Changes to an antibody Fv against a NifU C-terminal domain protein

The target was the NIF system FeS cluster assembly NifU C-terminal domain-containing protein from a Crocinitomicaceae bacterium, or possibly one domain of it.

Target sequence: MSEAQIINPENFGKHRALARKIQEALSELRPYLEADSGNISLVEITDDLVVKVQLHGACVDCSMINMTMKGGVESAIKNVAPEVTAIEAINI

Starting Fv sequences: VH: EVQLVQSGAEVKKPGSSVKVSCKASGYFFLILNMHWVRQAPGQGLEWIGEIIPFYDITKYNQKFKDRATLTVDKSTSTAYMELSSLRSEDTAVYYCARPKSFKHRYLLGVWGQGTLVTVSS VL: DIQMTQSPSSVSASVGDRVTITCKASQSISSSLAWYQQKPGKSPKLLIYKANNLMSGVPSRFSDSGSGTDFTLTISSLQPEDFATYFCQQHYSTHATFGGGTKVEIK

The site was mostly helical. One part included Leu29, Tyr32 and the acidic Asp36. The other ran from Met64 to Ser75, rich in methionine and with little side-chain cover at Gly71 and Gly72. Target residues carry no prefix here, while H: and L: mark the binder's heavy and light chains. Numbering is sequential along each chain and follows no antibody scheme.

All structures were computed, and each outcome reflects how a structure prediction model rated the variant's interface, with nothing measured. Each round modified the best design so far, called the reference, and was compared with it.

Round 1. H:E50V lowered predicted affinity. In the starting design, H:Glu50 of CDR-H2 rested against Met64. Valine is hydrophobic, which might seem to suit methionine, but it is shorter than glutamate and may not have reached as far. The variant could not be placed reliably on the target, so its contacts were unknown. The starting design remained the reference.

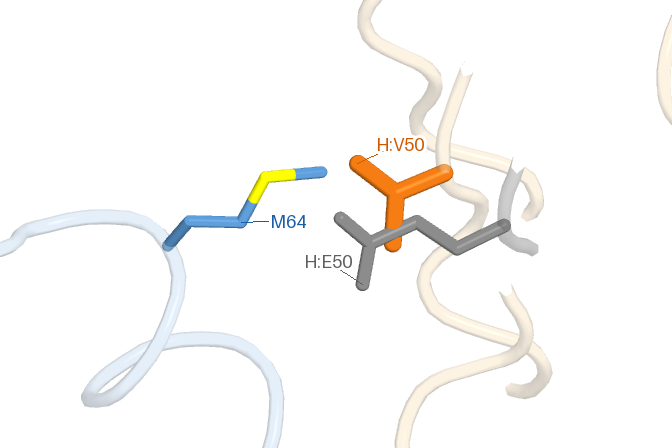
H:E50V beside Met64, with the old side chain in gray, the new one in orange and the target in blue. Each close-up shows one of several predicted models, with close polar atoms joined by dashes; some don't hold up in repeat predictions, and the text doesn't count them.

Round 2. H:I31D with H:R98W came out behind in the prediction. H:Ile31 of CDR-H1 had sat against Leu29, Tyr32 and Gly72, whereas H:Arg98 of CDR-H3 had no consistent contact with the target. No dependable complex emerged for the variant. Burying a carboxylate in that largely nonpolar patch was probably costly, though the tryptophan could also have disturbed CDR-H3. Neither change was kept.

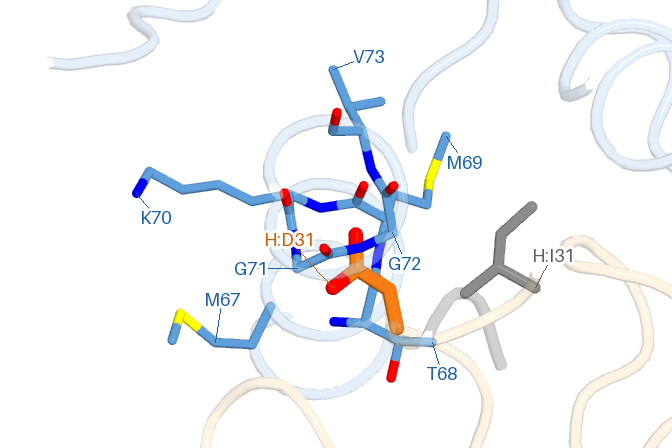
H:I31D, with the variant laid onto the earlier design's pose, shown with target residues Met67 through Val73.

Round 3. H:L30N raised predicted affinity. H:Leu30 of CDR-H1 had simply leaned on Ser75. Asparagine preserved that contact and added a hydrogen bond to the same residue. An amide is similar in size to leucine's side chain but can pair with a serine, which plausibly explained the gain in this background. The variant became the reference.

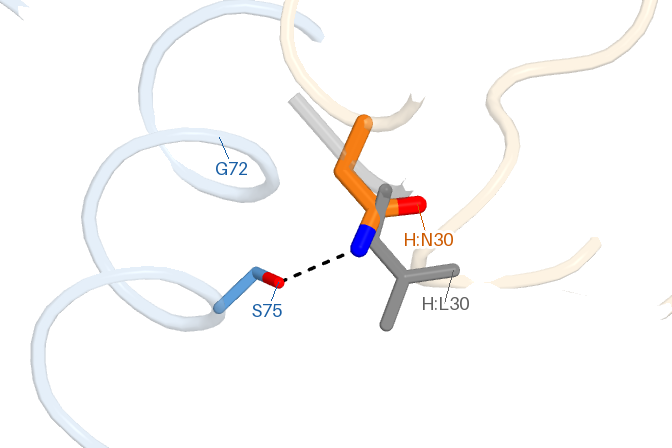
H:L30N with target residues Gly72 and Ser75.

Round 4. The variant carrying H:Y55H and H:H104K was predicted to bind worse. H:Tyr55 of CDR-H2 had covered Met67, Lys70 and Gly71 and hydrogen-bonded to Glu74, while H:His104 of CDR-H3 had only grazed Asp36. The new pose was too uncertain to interpret. Histidine may have lacked tyrosine's reach along the helix, but the round did not separate that from the effect of the lysine. Both changes were dropped.

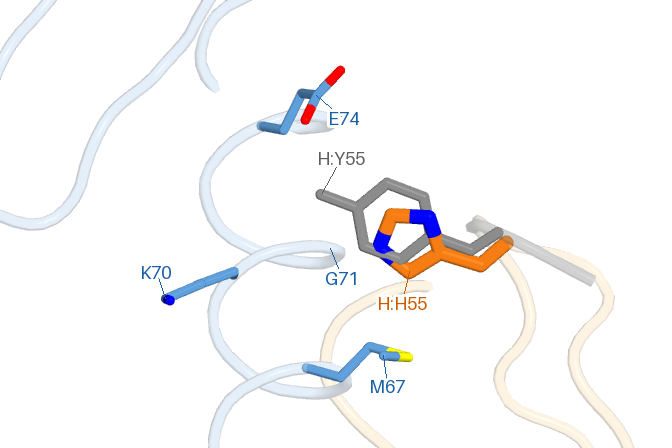
H:Y55H with target residues Met67, Lys70, Gly71 and Glu74.

Round 5. The predicted effect of H:L32F was positive. H:Leu32 of CDR-H1 had made only marginal contact with Thr68. The phenylalanine instead settled against the target's Tyr32. Its larger, flat side chain probably offered a better surface for the tyrosine ring, turning a position that did little at the interface into a useful one. H:Phe32 was carried forward alongside H:Asn30.

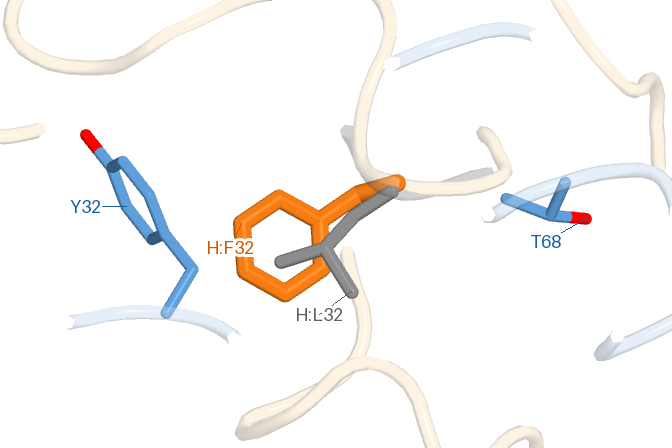
H:L32F with target residues Tyr32 and Thr68.

Round 6. With H:K103Y and H:H104R, both in CDR-H3, predicted affinity fell. H:Lys103 had lain against Asp36 and hydrogen-bonded with it and with the Gly57 backbone. Tyrosine kept the bond from its own backbone to Asp36, spread over Leu33, Gly38, Cys59 and Met69, and bonded to the backbone of His56 in place of those of Asp36 and Gly57. H:Arg104 replaced the histidine's hydrogen bond to Asp36 with a salt bridge. In CDR-H1, however, H:Phe28 lost its contacts with Leu29 and Gly72 and its backbone hydrogen bond to Tyr32. Those losses may have outweighed the local gains, and the reference stood.

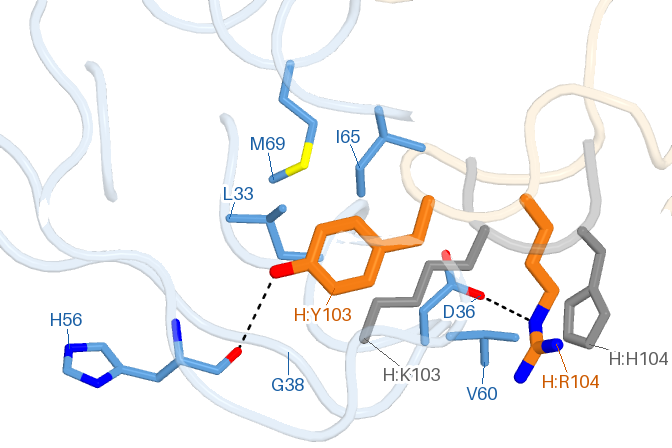
H:K103Y and H:H104R with target residues Leu33, Asp36, Gly38, His56, Val60, Ile65 and Met69.

Round 7. H:N30H with H:F102V came out ahead in the prediction. H:His30 stayed against Ser75 without the asparagine's hydrogen bond, and its backbone bonded to that of Gly72. In CDR-H3, H:Phe102 had touched Tyr32, Leu33, Asp36, Ile65 and Met69. Valine retained only the packing with Tyr32 and Met69 and the backbone hydrogen bond to Asp36, and H:Lys103 lost its bond to the Asp36 backbone. These contacts did not readily explain the gain. A smaller hydrophobic residue may have let the loops seat better, but neither change could be credited alone. Both entered the reference.

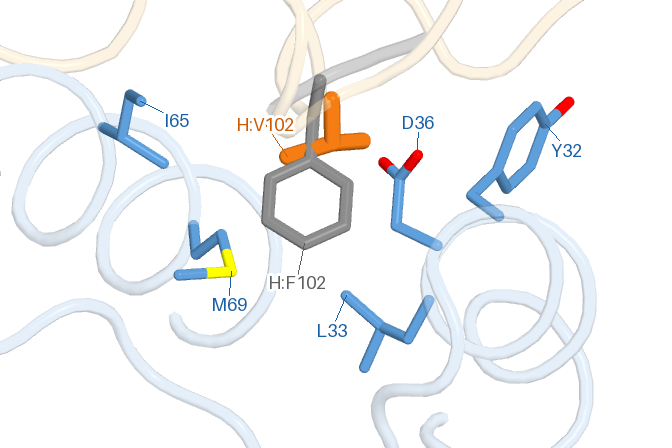
H:F102V with target residues Tyr32, Leu33, Asp36, Ile65 and Met69.

Round 8. L:H95P left predicted affinity about the same. Neither histidine nor proline at this CDR-L3 position made lasting contact with the target. Proline restricts the backbone, but any effect on this loop apparently mattered little to an interface formed by the heavy chain. The change was not adopted.

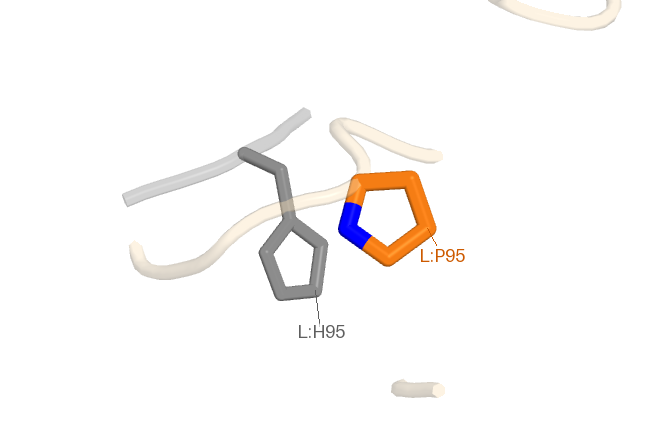
L:H95P, with no target residue close enough to be drawn.

Round 9. H:E50R had a strongly negative predicted effect. The glutamate had contacted Met64, and with arginine there the model found no convincing way to dock the Fv. Methionine is uncharged, so no salt bridge with it had been at stake. More likely, the extra bulk or reversed charge upset the binder's own loops near Met64. H:Glu50 was retained.

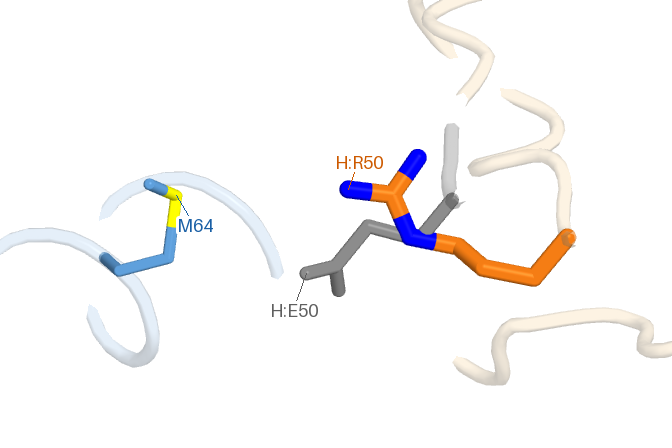
H:E50R with target residue Met64.

Round 10. Predicted affinity fell sharply with H:S101T and H:V102N. H:Ser101 had hydrogen-bonded to Asp36, and H:Val102 had done so through its backbone while nestling against Tyr32 and Met69. The variant gave no trustworthy pose. Asparagine probably suited those nonpolar surfaces less well than valine or phenylalanine, and threonine's extra methyl may have crowded the approach to Asp36. The two effects could not be separated, and the pair was discarded.

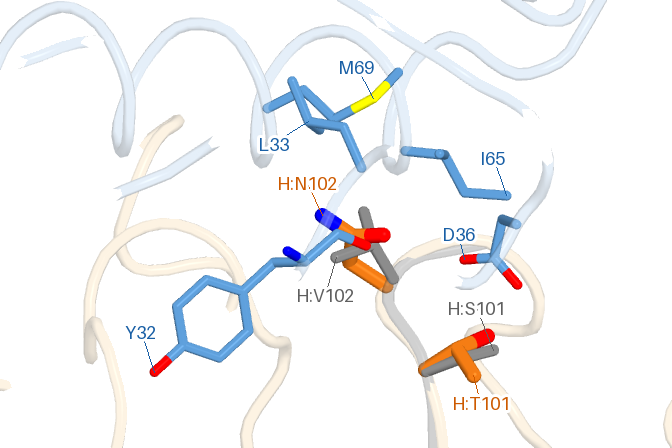
H:V102N and H:S101T, laid onto the earlier design's pose, with target residues Tyr32, Leu33, Asp36, Ile65 and Met69.

Round 11. H:Y27G with H:S101K came out far behind in the prediction. H:Tyr27 of CDR-H1 had rested on Tyr32, and H:Ser101 had supplied its hydrogen bond to Asp36. The variant's placement was unresolved. Glycine removed an aromatic ring and may have loosened the loop. Lysine complements aspartate in charge, but could have been too long for a space that fitted serine. Either could have caused the loss, and neither was kept.

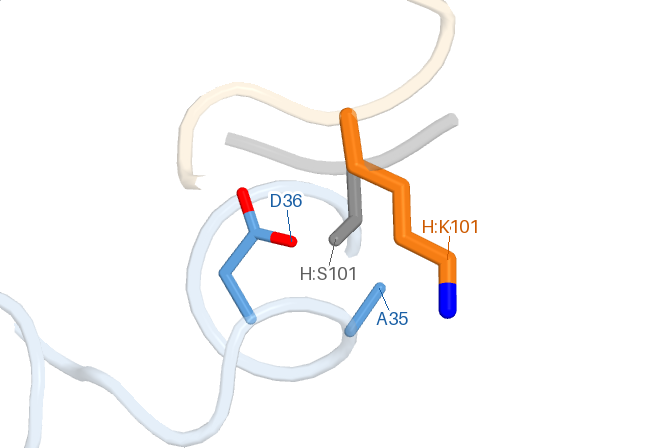
H:S101K with target residues Ala35 and Asp36.

Round 12. H:E50V, now made in the round 7 reference, was again predicted to bind worse. This time the contacts could be read. Valine only brushed Met64, where glutamate had made full contact, and H:Arg105 of CDR-H3 also lost its hold on Met64. This suggested that glutamate both reached the target and helped position the arginine, perhaps through its negative charge, which would also fit round 9. The reference was unchanged.

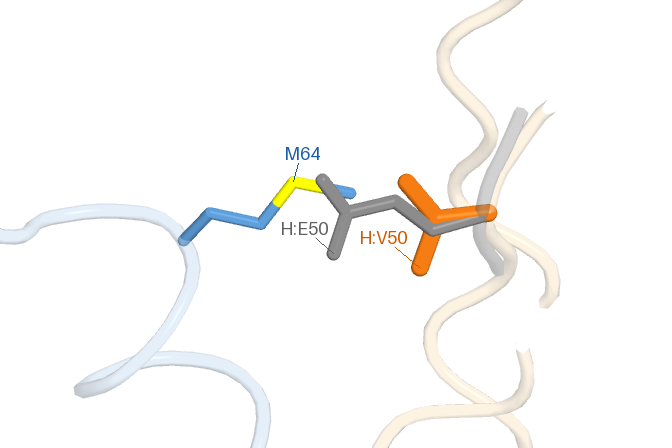
H:E50V with target residue Met64.

Round 13. The predicted effect of H:H30L with H:I31L was roughly neutral. H:Leu30 kept the Ser75 contact and the backbone bond with Gly72, which needs no particular side chain. H:Leu31 met Tyr32 and Gly72 as isoleucine had. H:Phe28 lost its backbone bond to Tyr32 and its contacts with Gly72 and Ser75 without an evident penalty, a reason for caution about the explanation offered in round 6. A polar residue at heavy position 30 seemed dispensable in this background. The reference kept H:His30 and H:Ile31.

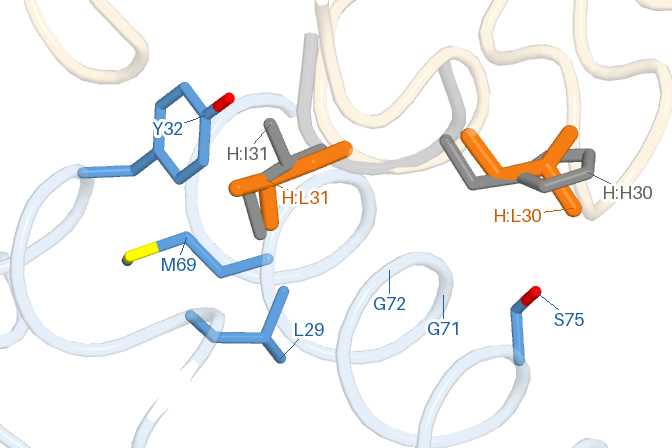
H:I31L and H:H30L with target residues Leu29, Tyr32, Met69, Gly71, Gly72 and Ser75.

Round 14. The combination of H:F32M and H:Y55R was predicted to bind far worse. H:Phe32 had lain against Tyr32, and H:Tyr55 had spanned Met67, Lys70 and Gly71 while hydrogen-bonding to Lys70 and Glu74. No reliable arrangement was found for the variant. Both changes exchanged a rigid ring for a flexible chain, and arginine, although able to pair with Glu74, may have been repelled by Lys70. The share due to each was unknown, and both rings stayed.

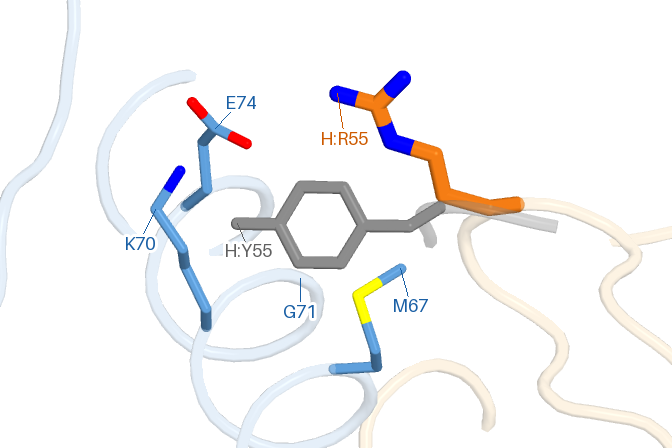
H:Y55R with target residues Met67, Lys70, Gly71 and Glu74.

Round 15. H:F54Y with H:R105Y came out about level in the prediction. In CDR-H2, H:Tyr54 covered Gly71, Glu74 and Ser75 just as phenylalanine had. H:Tyr105 took over the arginine's contacts with Met64 and Ile65, suggesting that the target needed packing surface there more than charge. H:Asn33 of CDR-H1 lost both its hydrogen bond and its packing with Thr68. The pair was not carried forward.

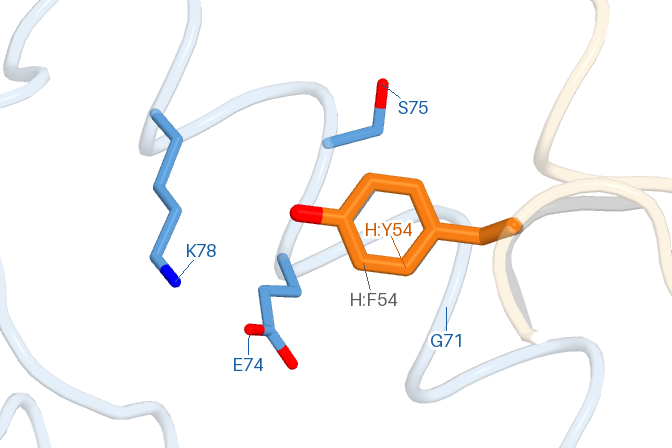
H:F54Y with target residues Gly71, Glu74, Ser75 and Lys78.

Round 16. H:F54I brought a large fall in predicted affinity. Isoleucine kept the phenylalanine's contact with Gly71 but traded Glu74 and Ser75 for Thr68. Elsewhere, H:Ile31 gained contact with Met69, and H:Tyr55 hydrogen-bonded to the Met67 backbone. However, H:Phe28 came away from Ser75 and Ala76, and H:His30 from Ser75. A flat ring, whether phenylalanine or tyrosine, probably fitted the helix at Gly71 better than a branched side chain and helped keep CDR-H1 near Ser75. The change was rejected.

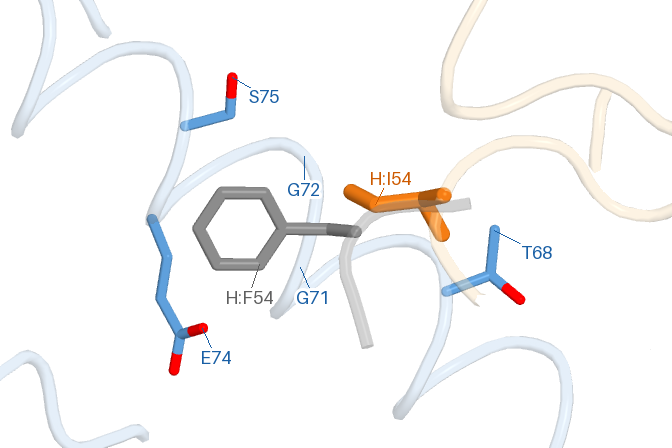
H:F54I with target residues Thr68, Gly71, Gly72, Glu74 and Ser75.

The best design overall was the reference from round 7, which differed from the start by H:L30H, H:L32F and H:F102V. It was predicted to bind far better than the starting Fv, and its modelled interface was of moderate confidence.

Final sequences: VH: EVQLVQSGAEVKKPGSSVKVSCKASGYFFHIFNMHWVRQAPGQGLEWIGEIIPFYDITKYNQKFKDRATLTVDKSTSTAYMELSSLRSEDTAVYYCARPKSVKHRYLLGVWGQGTLVTVSS VL: DIQMTQSPSSVSASVGDRVTITCKASQSISSSLAWYQQKPGKSPKLLIYKANNLMSGVPSRFSDSGSGTDFTLTISSLQPEDFATYFCQQHYSTHATFGGGTKVEIK

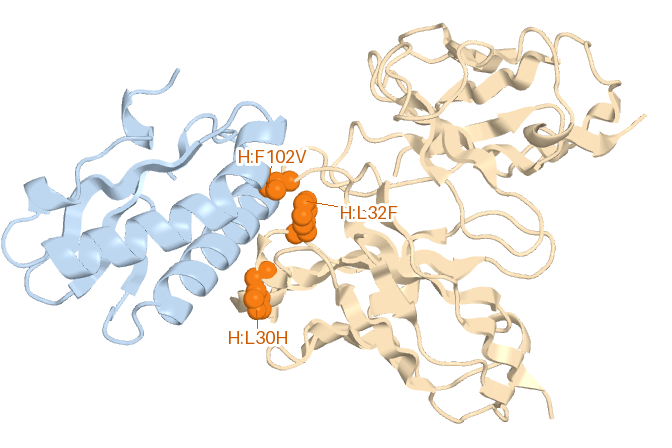
The whole final complex, with the target in pale blue, the binder in pale orange and the side chains that differ from the start as orange spheres.

Against this target, the predictions favored an interface carried by the three heavy-chain loops. In CDR-H1, they favored aromatic and hydrophobic side chains around the target's Tyr32: H:Tyr27, H:Phe28, H:Ile31 and H:Phe32, the last supported by a change made alone. Heavy position 30, beside Ser75, accepted several side chains, and H:Asn33 supplied a hydrogen bond to Thr68. In CDR-H2, they favored H:Glu50 and the untested H:Ile52 at Met64, an aromatic ring at heavy position 54 over Gly71, and H:Tyr55 reaching Lys70 and Glu74. In CDR-H3, the preferred arrangement held Asp36 with the small H:Ser101 and the backbones of H:Val102 and H:Lys103. It set a hydrophobic side chain at heavy position 102 against Tyr32 and Met69, and a large one at 105 against Met64 and Ile65.

The clearest things to avoid, by these predictions, were valine or arginine at heavy position 50 and isoleucine at 54. Paired changes argued less directly against charge at heavy position 31, a polar residue at 102, extra bulk at 101, and replacing the rings at 27, 32 or 55. Extra contacts around Asp36 did not by themselves ensure higher predicted affinity.